# Side-chain replacements in a nanobody against Pasteurella ParE

The site on ParE, a plasmid stabilization system protein from Pasteurella, is largely helical and mixes hydrophobic side chains with charged ones. A binder has to cover the nonpolar surface while leaving the neighboring polar groups either a partner or access to water. None of the nanobodies described here has been made or assayed, so all structures and binding effects are predictions.

Target sequence: MLKVELSQQALDDLLRLKRYILANGGYQTTVNTLANAVEEAWSLLRENPQIGREYEYDNFYRELVITVGKKRTCIALYRYYPLENLVVIIAIKDGREEKYQIC

Starting nanobody: QLQLVETGGGLVKPGGSLRLSCVVSGFTFELQTLAWVRQAPGKELEWVSTIITIFDKTYYEDSVRGRFTISTDNAKNTLYLQMSSLKPEDTAVYYCARVPGFSSREIESSGPWGQGTQVTVSS

Structure prediction before any mutation:
Amino acid sequence: MLKVELSQQALDDLLRLKRYILANGGYQTTVNTLANAVEEAWSLLRENPQIGREYEYDNFYRELVITVGKKRTCIALYRYYPLENLVVIIAIKDGREEKYQIC
Amino acid sequence: QLQLVETGGGLVKPGGSLRLSCVVSGFTFELQTLAWVRQAPGKELEWVSTIITIFDKTYYEDSVRGRFTISTDNAKNTLYLQMSSLKPEDTAVYYCARVPGFSSREIESSGPWGQGTQVTVSS
Repeated sequence: MLKVELSQQALDDLLRLKRYILANGGYQTTVNTLANAVEEAWSLLRENPQIGREYEYDNFYRELVITVGKKRTCIALYRYYPLENLVVIIAIKDGREEKYQIC
Repeated sequence: QLQLVETGGGLVKPGGSLRLSCVVSGFTFELQTLAWVRQAPGKELEWVSTIITIFDKTYYEDSVRGRFTISTDNAKNTLYLQMSSLKPEDTAVYYCARVPGFSSREIESSGPWGQGTQVTVSS
């Protein structure tokens, strides 16, 4: 079965996004919506690791757009390793952010 | 390195309660997805419950829903399983495990496992 793993940066990004929601007047229900969207996104990658678009600046990576409720998107930068049957999530940003935190 | 240590098992009568603990070290606890799994004598490993700690989101196998509660205490790097209304079929060695990704029900056969804690439900 294809494995989806999160890098340390991606885990930190999710925690940052959760904390941003709560600090800016969001509710736990909004956090739950983010969690559901992320889980669904990883499930899609397990089924089709090439579903994301090629990353504009380096085609070794792909981007998956994650729709979070009606008004929010997140984007996951990932790389697929076919020989290892593995997807690694490298970083996650809010759809309004210009760059990932790894740069 | 990742270390997982389970405690809190024991002998309890049907209808009784126990709380299992799993102390986790070797990485940032708050960022992990953690699970309880169990193995009855002569049976395969069975997934029991998962918590995605970042989101405080919990999942339960159908036969334990409403009777077991998974939780965490981030200050103590500890995962808990509060078990109530215990039945003889809950008898097993219970393990805590790290779950890769955010899979709610995946049992990782190669993941790091603790030594387990025995729960026995018997008259």

Numbering runs sequentially along each chain and follows no antibody scheme. Every replacement is in the binder, and each round is compared with the parent sequence, meaning the best design up to that point.

## Round 1: F55Y+S104R

F55Y adds a hydroxyl to a CDR2 ring, and S104R puts a positive charge in CDR3. The starting nanobody cannot be placed reliably on ParE, so the old contacts are unknown. With both replacements in place, the binder is predicted to underperform the parent sequence. Its position is also uncertain, which leaves the loss unexplained.

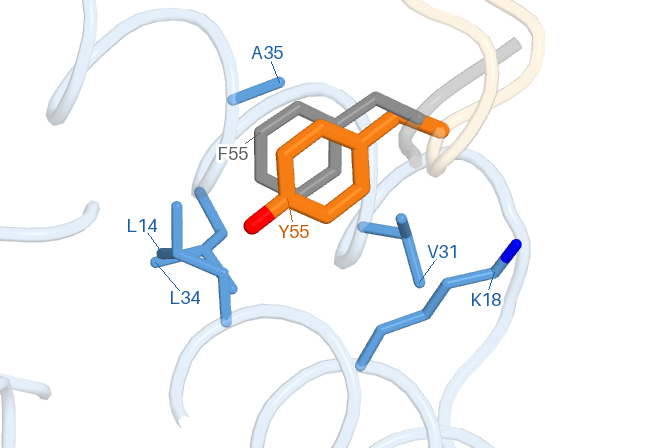
F55Y near target L14, K18, V31, L34 and A35, with the old side chain gray, the new one orange and target residues blue. Only one of the repeated predictions is pictured each time, with dashes for its possible hydrogen bonds; the text follows the consensus of the predictions, so the two can differ.

## Round 2: Y59R

Arginine replaces a CDR2 tyrosine whose partners are undefined at this stage. The computed verdict on binding is that the change is inconsequential. No dependable binding geometry emerges, and the parent sequence keeps Y59.

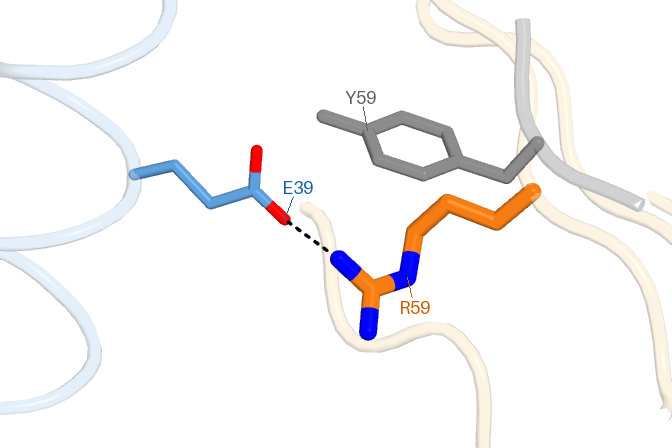
Y59R beside target E39.

## Round 3: F55D+E108W

CDR2 trades an aromatic ring for an acid while CDR3 does the reverse, again with no known contacts for the old residues. The predicted binding outcome, relative to the parent sequence, is a loss. There is no trustworthy complex from which to read a cause.

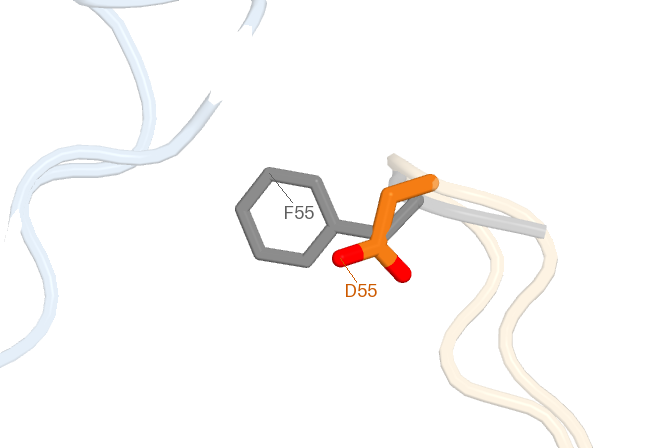
F55D, with the old binder laid onto the new pose and no target residue near enough to draw.

## Round 4: S103A+E108Q

These replacements remove a hydroxyl and a negative charge from CDR3, at positions with no established partners. The model says the pair greatly strengthens the interface, and the variant becomes the parent sequence.

The binder now takes a well-defined position, with its A103 against target W42 and its Q108 grazing target M1. A methyl group plausibly suits the indole ring better than a hydroxyl does, though this round cannot divide the credit.

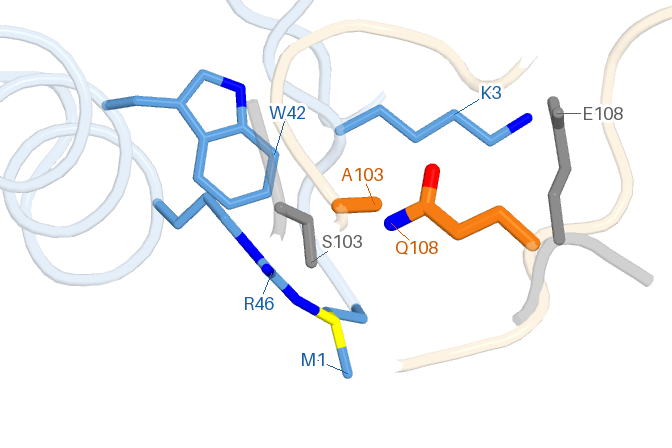
S103A+E108Q with target M1, K3, W42 and R46.

## Round 5: T53I+S110F

Binder T53 in CDR2 and S110 in CDR3, neither in consistent contact with ParE, become larger and hydrophobic. This variant's predicted binding is stronger than that of the parent sequence, and both replacements carry forward.

Neither new side chain settles against the target. Elsewhere, binder I54 gains packing with target L11 and the backbone of binder F55 hydrogen-bonds to target Q28, while binder F102 leaves target L14. The benefit may come indirectly, through loop shape, and could belong to either replacement.

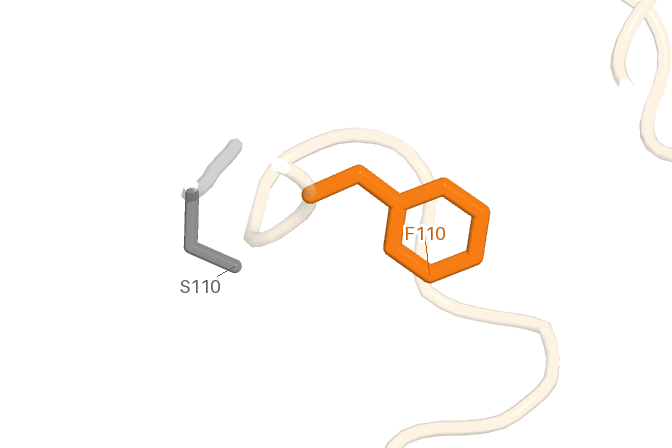
S110F, with the old binder superimposed on the new pose and no target residue within drawing range.

## Round 6: I52H

Binder I52 in CDR2 rests against target E39. Modelled binding after the change to histidine is worse than that of the parent sequence.

The histidine keeps that packing and adds a hydrogen bond to the same glutamate, and the backbone of binder G101 bonds to target V4 and R46. However, binder I54 and A103 lose their packing with target L11 and W42, respectively. The new polar contacts probably do not repay the lost nonpolar ones.

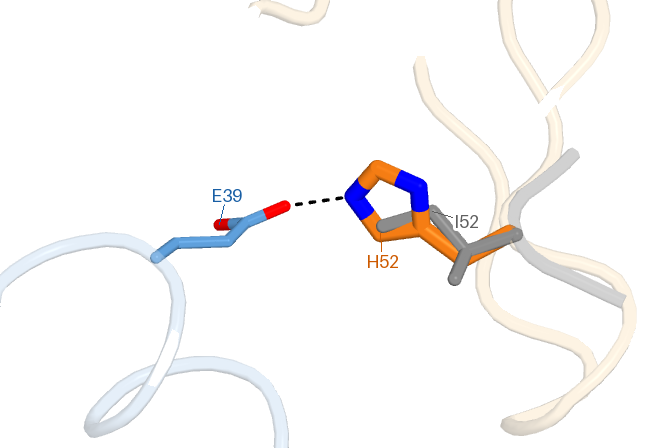
I52H next to target E39.

## Round 7: G101N

Binder G101 in CDR3 skims target V4, E5, L6 and W42. With asparagine in its place, the binder is predicted to fall far short of the parent sequence.

The asparagine only brushes target K3, V4 and E5. The backbone of binder F102 gains a hydrogen bond to target R46, but CDR2 gives up contacts with target L11, Q28 and E39. Glycine's small size or backbone freedom may be what lets both loops seat together.

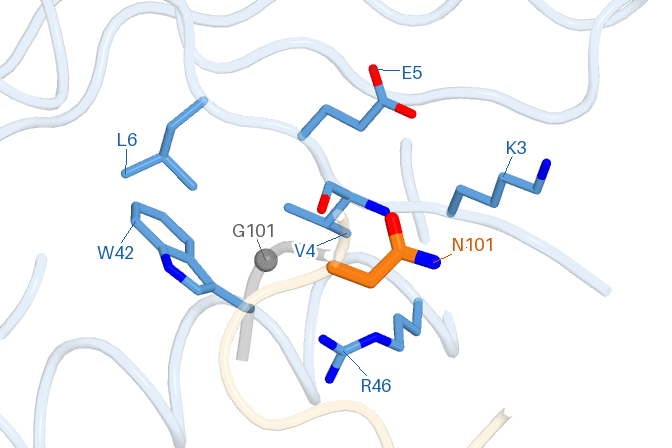
G101N among target K3, V4, E5, L6, W42 and R46.

## Round 8: F55V+A103R

Binder F55, which lies against target L14, L34 and A35, shrinks to valine, while binder A103, on target W42, grows into arginine. The computed verdict on binding is severely detrimental, and the variant has no reliable placement. An underfilled hydrophobic patch and a bulky charge beside the tryptophan are both plausible causes.

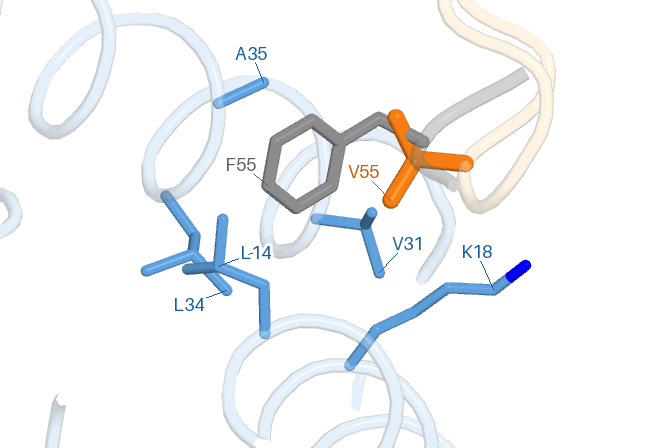
F55V laid onto the earlier design's pose, with target L14, K18, V31, L34 and A35.

## Round 9: S104T

This replacement adds a methyl group to a CDR3 serine that has no lasting target contact. Against the parent sequence, the predicted binding outcome is a gain, and T104 carries forward.

The threonine makes only glancing contact with target E39, too little to explain the result. Its branched side chain may help hold the loop in shape.

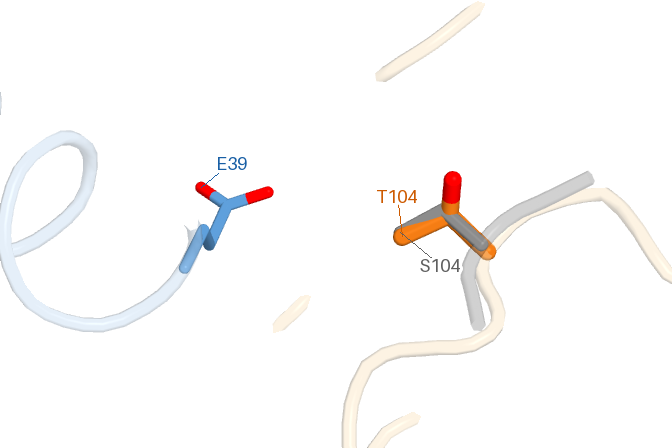
S104T near target E39.

## Round 10: L31M+F55H

Binder L31 in CDR1 covers target L11 and L15, and binder F55 now meets target L14, L34, A35 and V38. The model says that changing them to methionine and histidine sharply weakens the interface.

The complex is no longer well defined. A smaller, polar imidazole is probably a poor match for the aliphatic patch, although the more flexible methionine may also contribute.

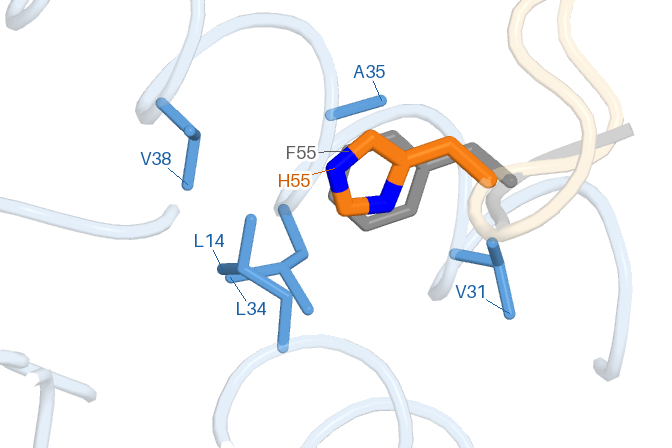
F55H overlaid on the earlier design's pose, with target L14, V31, L34, A35 and V38.

## Round 11: K57D+F102L

Binder K57 forms a salt bridge with target E39 and a hydrogen bond with target N36. Binder F102 nestles among target L6, V38, E39 and W42. With aspartate and leucine at these positions, predicted binding is far weaker than that of the parent sequence.

New contacts cannot be assigned with confidence. The aspartate would likely repel target E39, and leucine offers less surface than a phenyl ring, but the two effects are not separated.

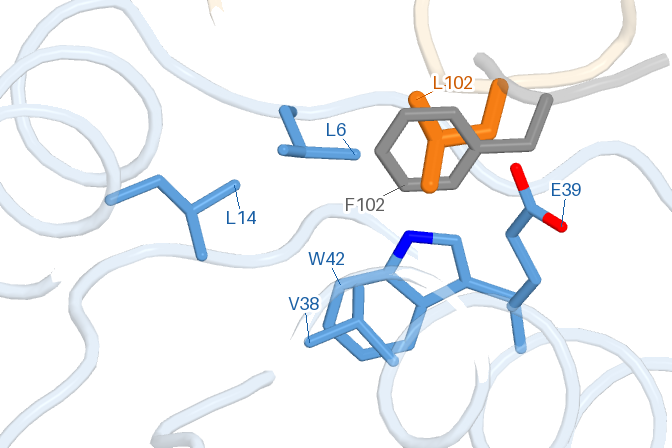
F102L with target L6, L14, V38, E39 and W42.

## Round 12: L31I+K57T

Binder L31, on target L11 and L15, becomes its isomer isoleucine, and binder K57, paired with target N36 and E39, becomes short and neutral. Computed binding afterward is far worse than that of the parent sequence.

The isoleucine retains only target L11. The threonine hydrogen-bonds to target N32 and touches target A35, but the salt bridge is gone. Binder E30 also loses target L15 and its own salt bridge to target R19. CDR2 picks up other contacts, which apparently cannot make up for the missing charge pairs.

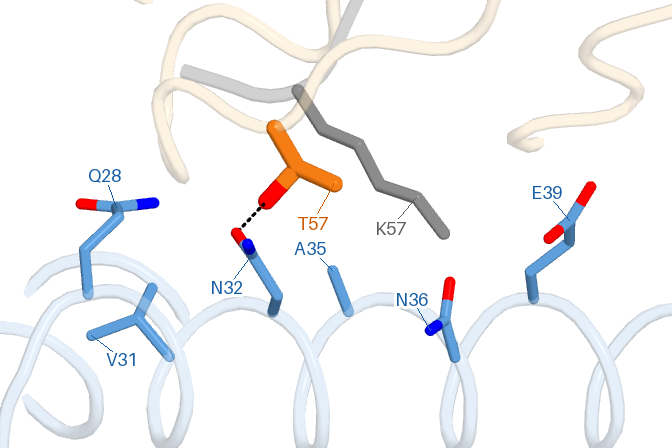
K57T with target Q28, V31, N32, A35, N36 and E39.

## Round 13: R98W+Q108P

In CDR3, tryptophan replaces R98, which just reaches target E5, and proline replaces Q108, which now has no regular partner. The expected binding outcome, compared with the parent sequence, is a loss.

The proline lies against target M1, while the tryptophan finds no stable contact. Binder G101 gains backbone hydrogen bonds, but binder E30 loses target L15 and R19. A reshaped CDR3 may shift the binder at the expense of CDR1.

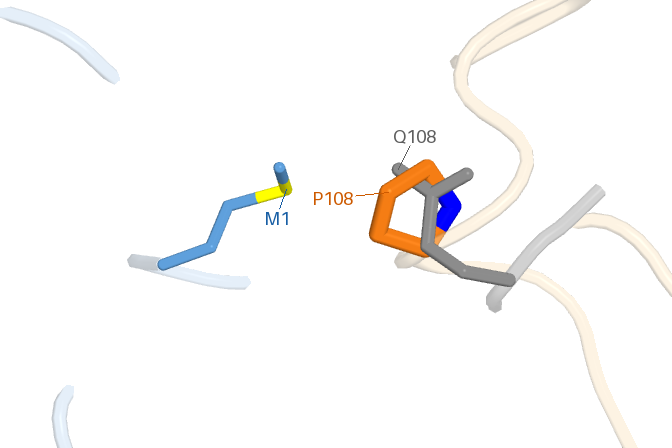
Q108P beside target M1.

## Round 14: A103S

Binder A103, which sits on target W42, returns to the starting serine. With this replacement alone, the binder is predicted to underperform the parent sequence.

The serine hydrogen-bonds to target R46 instead, and the backbone of binder G101 bonds to target V4 and R46. Meanwhile, binder E30, I54 and K57 lose packing with target L15, L11 and E39, respectively. The hydroxyl seems to favor a poorer overall fit, which suggests that alanine supplies at least part of the gain in round 4.

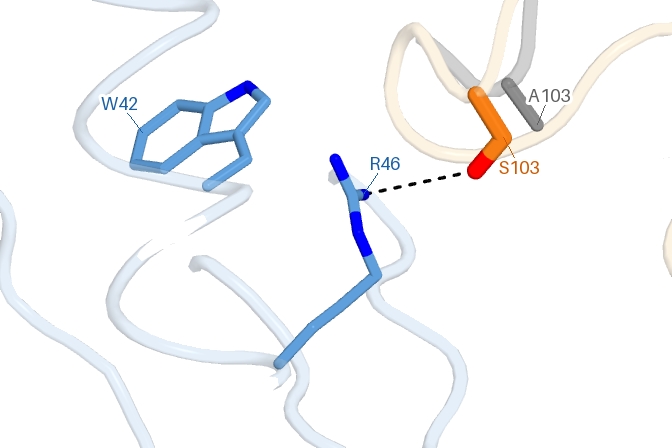
A103S with target W42 and R46.

## Round 15: F55Y+A103S

Hydroxyls are added to binder F55, on target L14, L34, A35 and V38, and to binder A103, on target W42. The modelled verdict on binding is strongly detrimental.

The tyrosine keeps target A35 but otherwise shifts to target K18 and V31, losing the backbone bond to target Q28. The serine again bonds to target R46, which loses its salt bridge with binder E106. Since the drop exceeds that for A103S alone, the phenol probably carries a cost of its own.

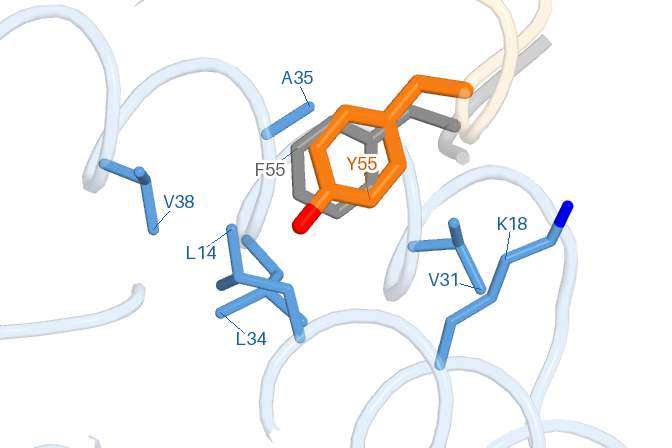
F55Y with target L14, K18, V31, L34, A35 and V38.

## Round 16: I53G+F55K

Binder I53, lightly touching target K18, loses its side chain, and binder F55 becomes a lysine over the same aliphatic patch. The predicted binding outcome against the parent sequence is a large loss.

The variant cannot be positioned reliably. Burying a charge is likely costly, and glycine may also loosen CDR2.

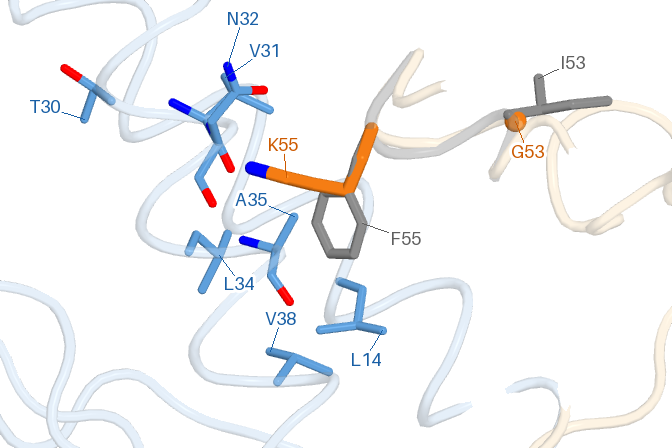
I53G+F55K laid onto the earlier design's pose, with target L14, T30, V31, N32, L34, A35 and V38.

## The combined design: T53I+S103A+S104T+E108Q+S110F

The best design of the series is the parent sequence from round 9. Its modelled interface is well defined, and its predicted binding is far better than that of the starting nanobody.

Final sequence: QLQLVETGGGLVKPGGSLRLSCVVSGFTFELQTLAWVRQAPGKELEWVSTIIIIFDKTYYEDSVRGRFTISTDNAKNTLYLQMSSLKPEDTAVYYCARVPGFATREIQSFGPWGQGTQVTVSS

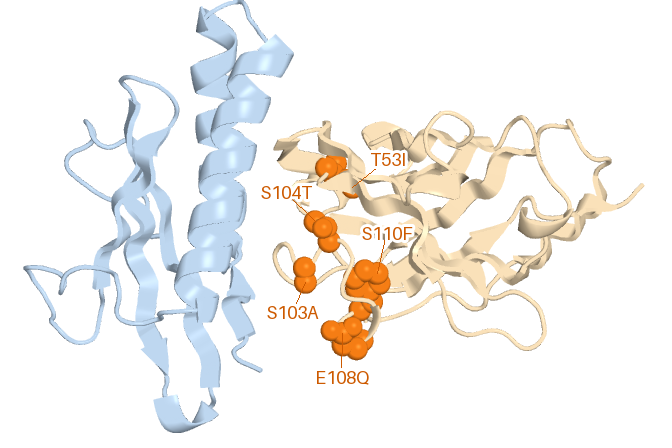
The final complex, with the target pale blue, the binder pale orange and side chains that differ from the start as orange spheres.

The predictions favor a hydrophobic core built on two binder phenylalanines: F55 on target L14, L34, A35 and V38, and F102 on target L6, V38, E39 and W42. Binder L31 and I54 extend this cover across target L11, L14 and L15. Every variant that alters binder L31, F55 or F102 fares worse, though each carries a second replacement.

Around that core, the modelled complex pairs charges: binder K57 with target E39, binder E30 with target R19, and binder E106 with target R46. Binder I52 and Y59 also meet target E39, through packing and a hydrogen bond. Near target W42, the predictions prefer small binder residues, glycine at 101 and alanine at 103. They also favor binder T104 and the I53 and F110 pair, perhaps for their effect on loop shape.

The predictions argue against small, polar or charged side chains at binder position 55, and against giving up the positive charge at 57. They also disfavor extra hydrogen bonds to target V4 or R46 when those come at the cost of packing elsewhere.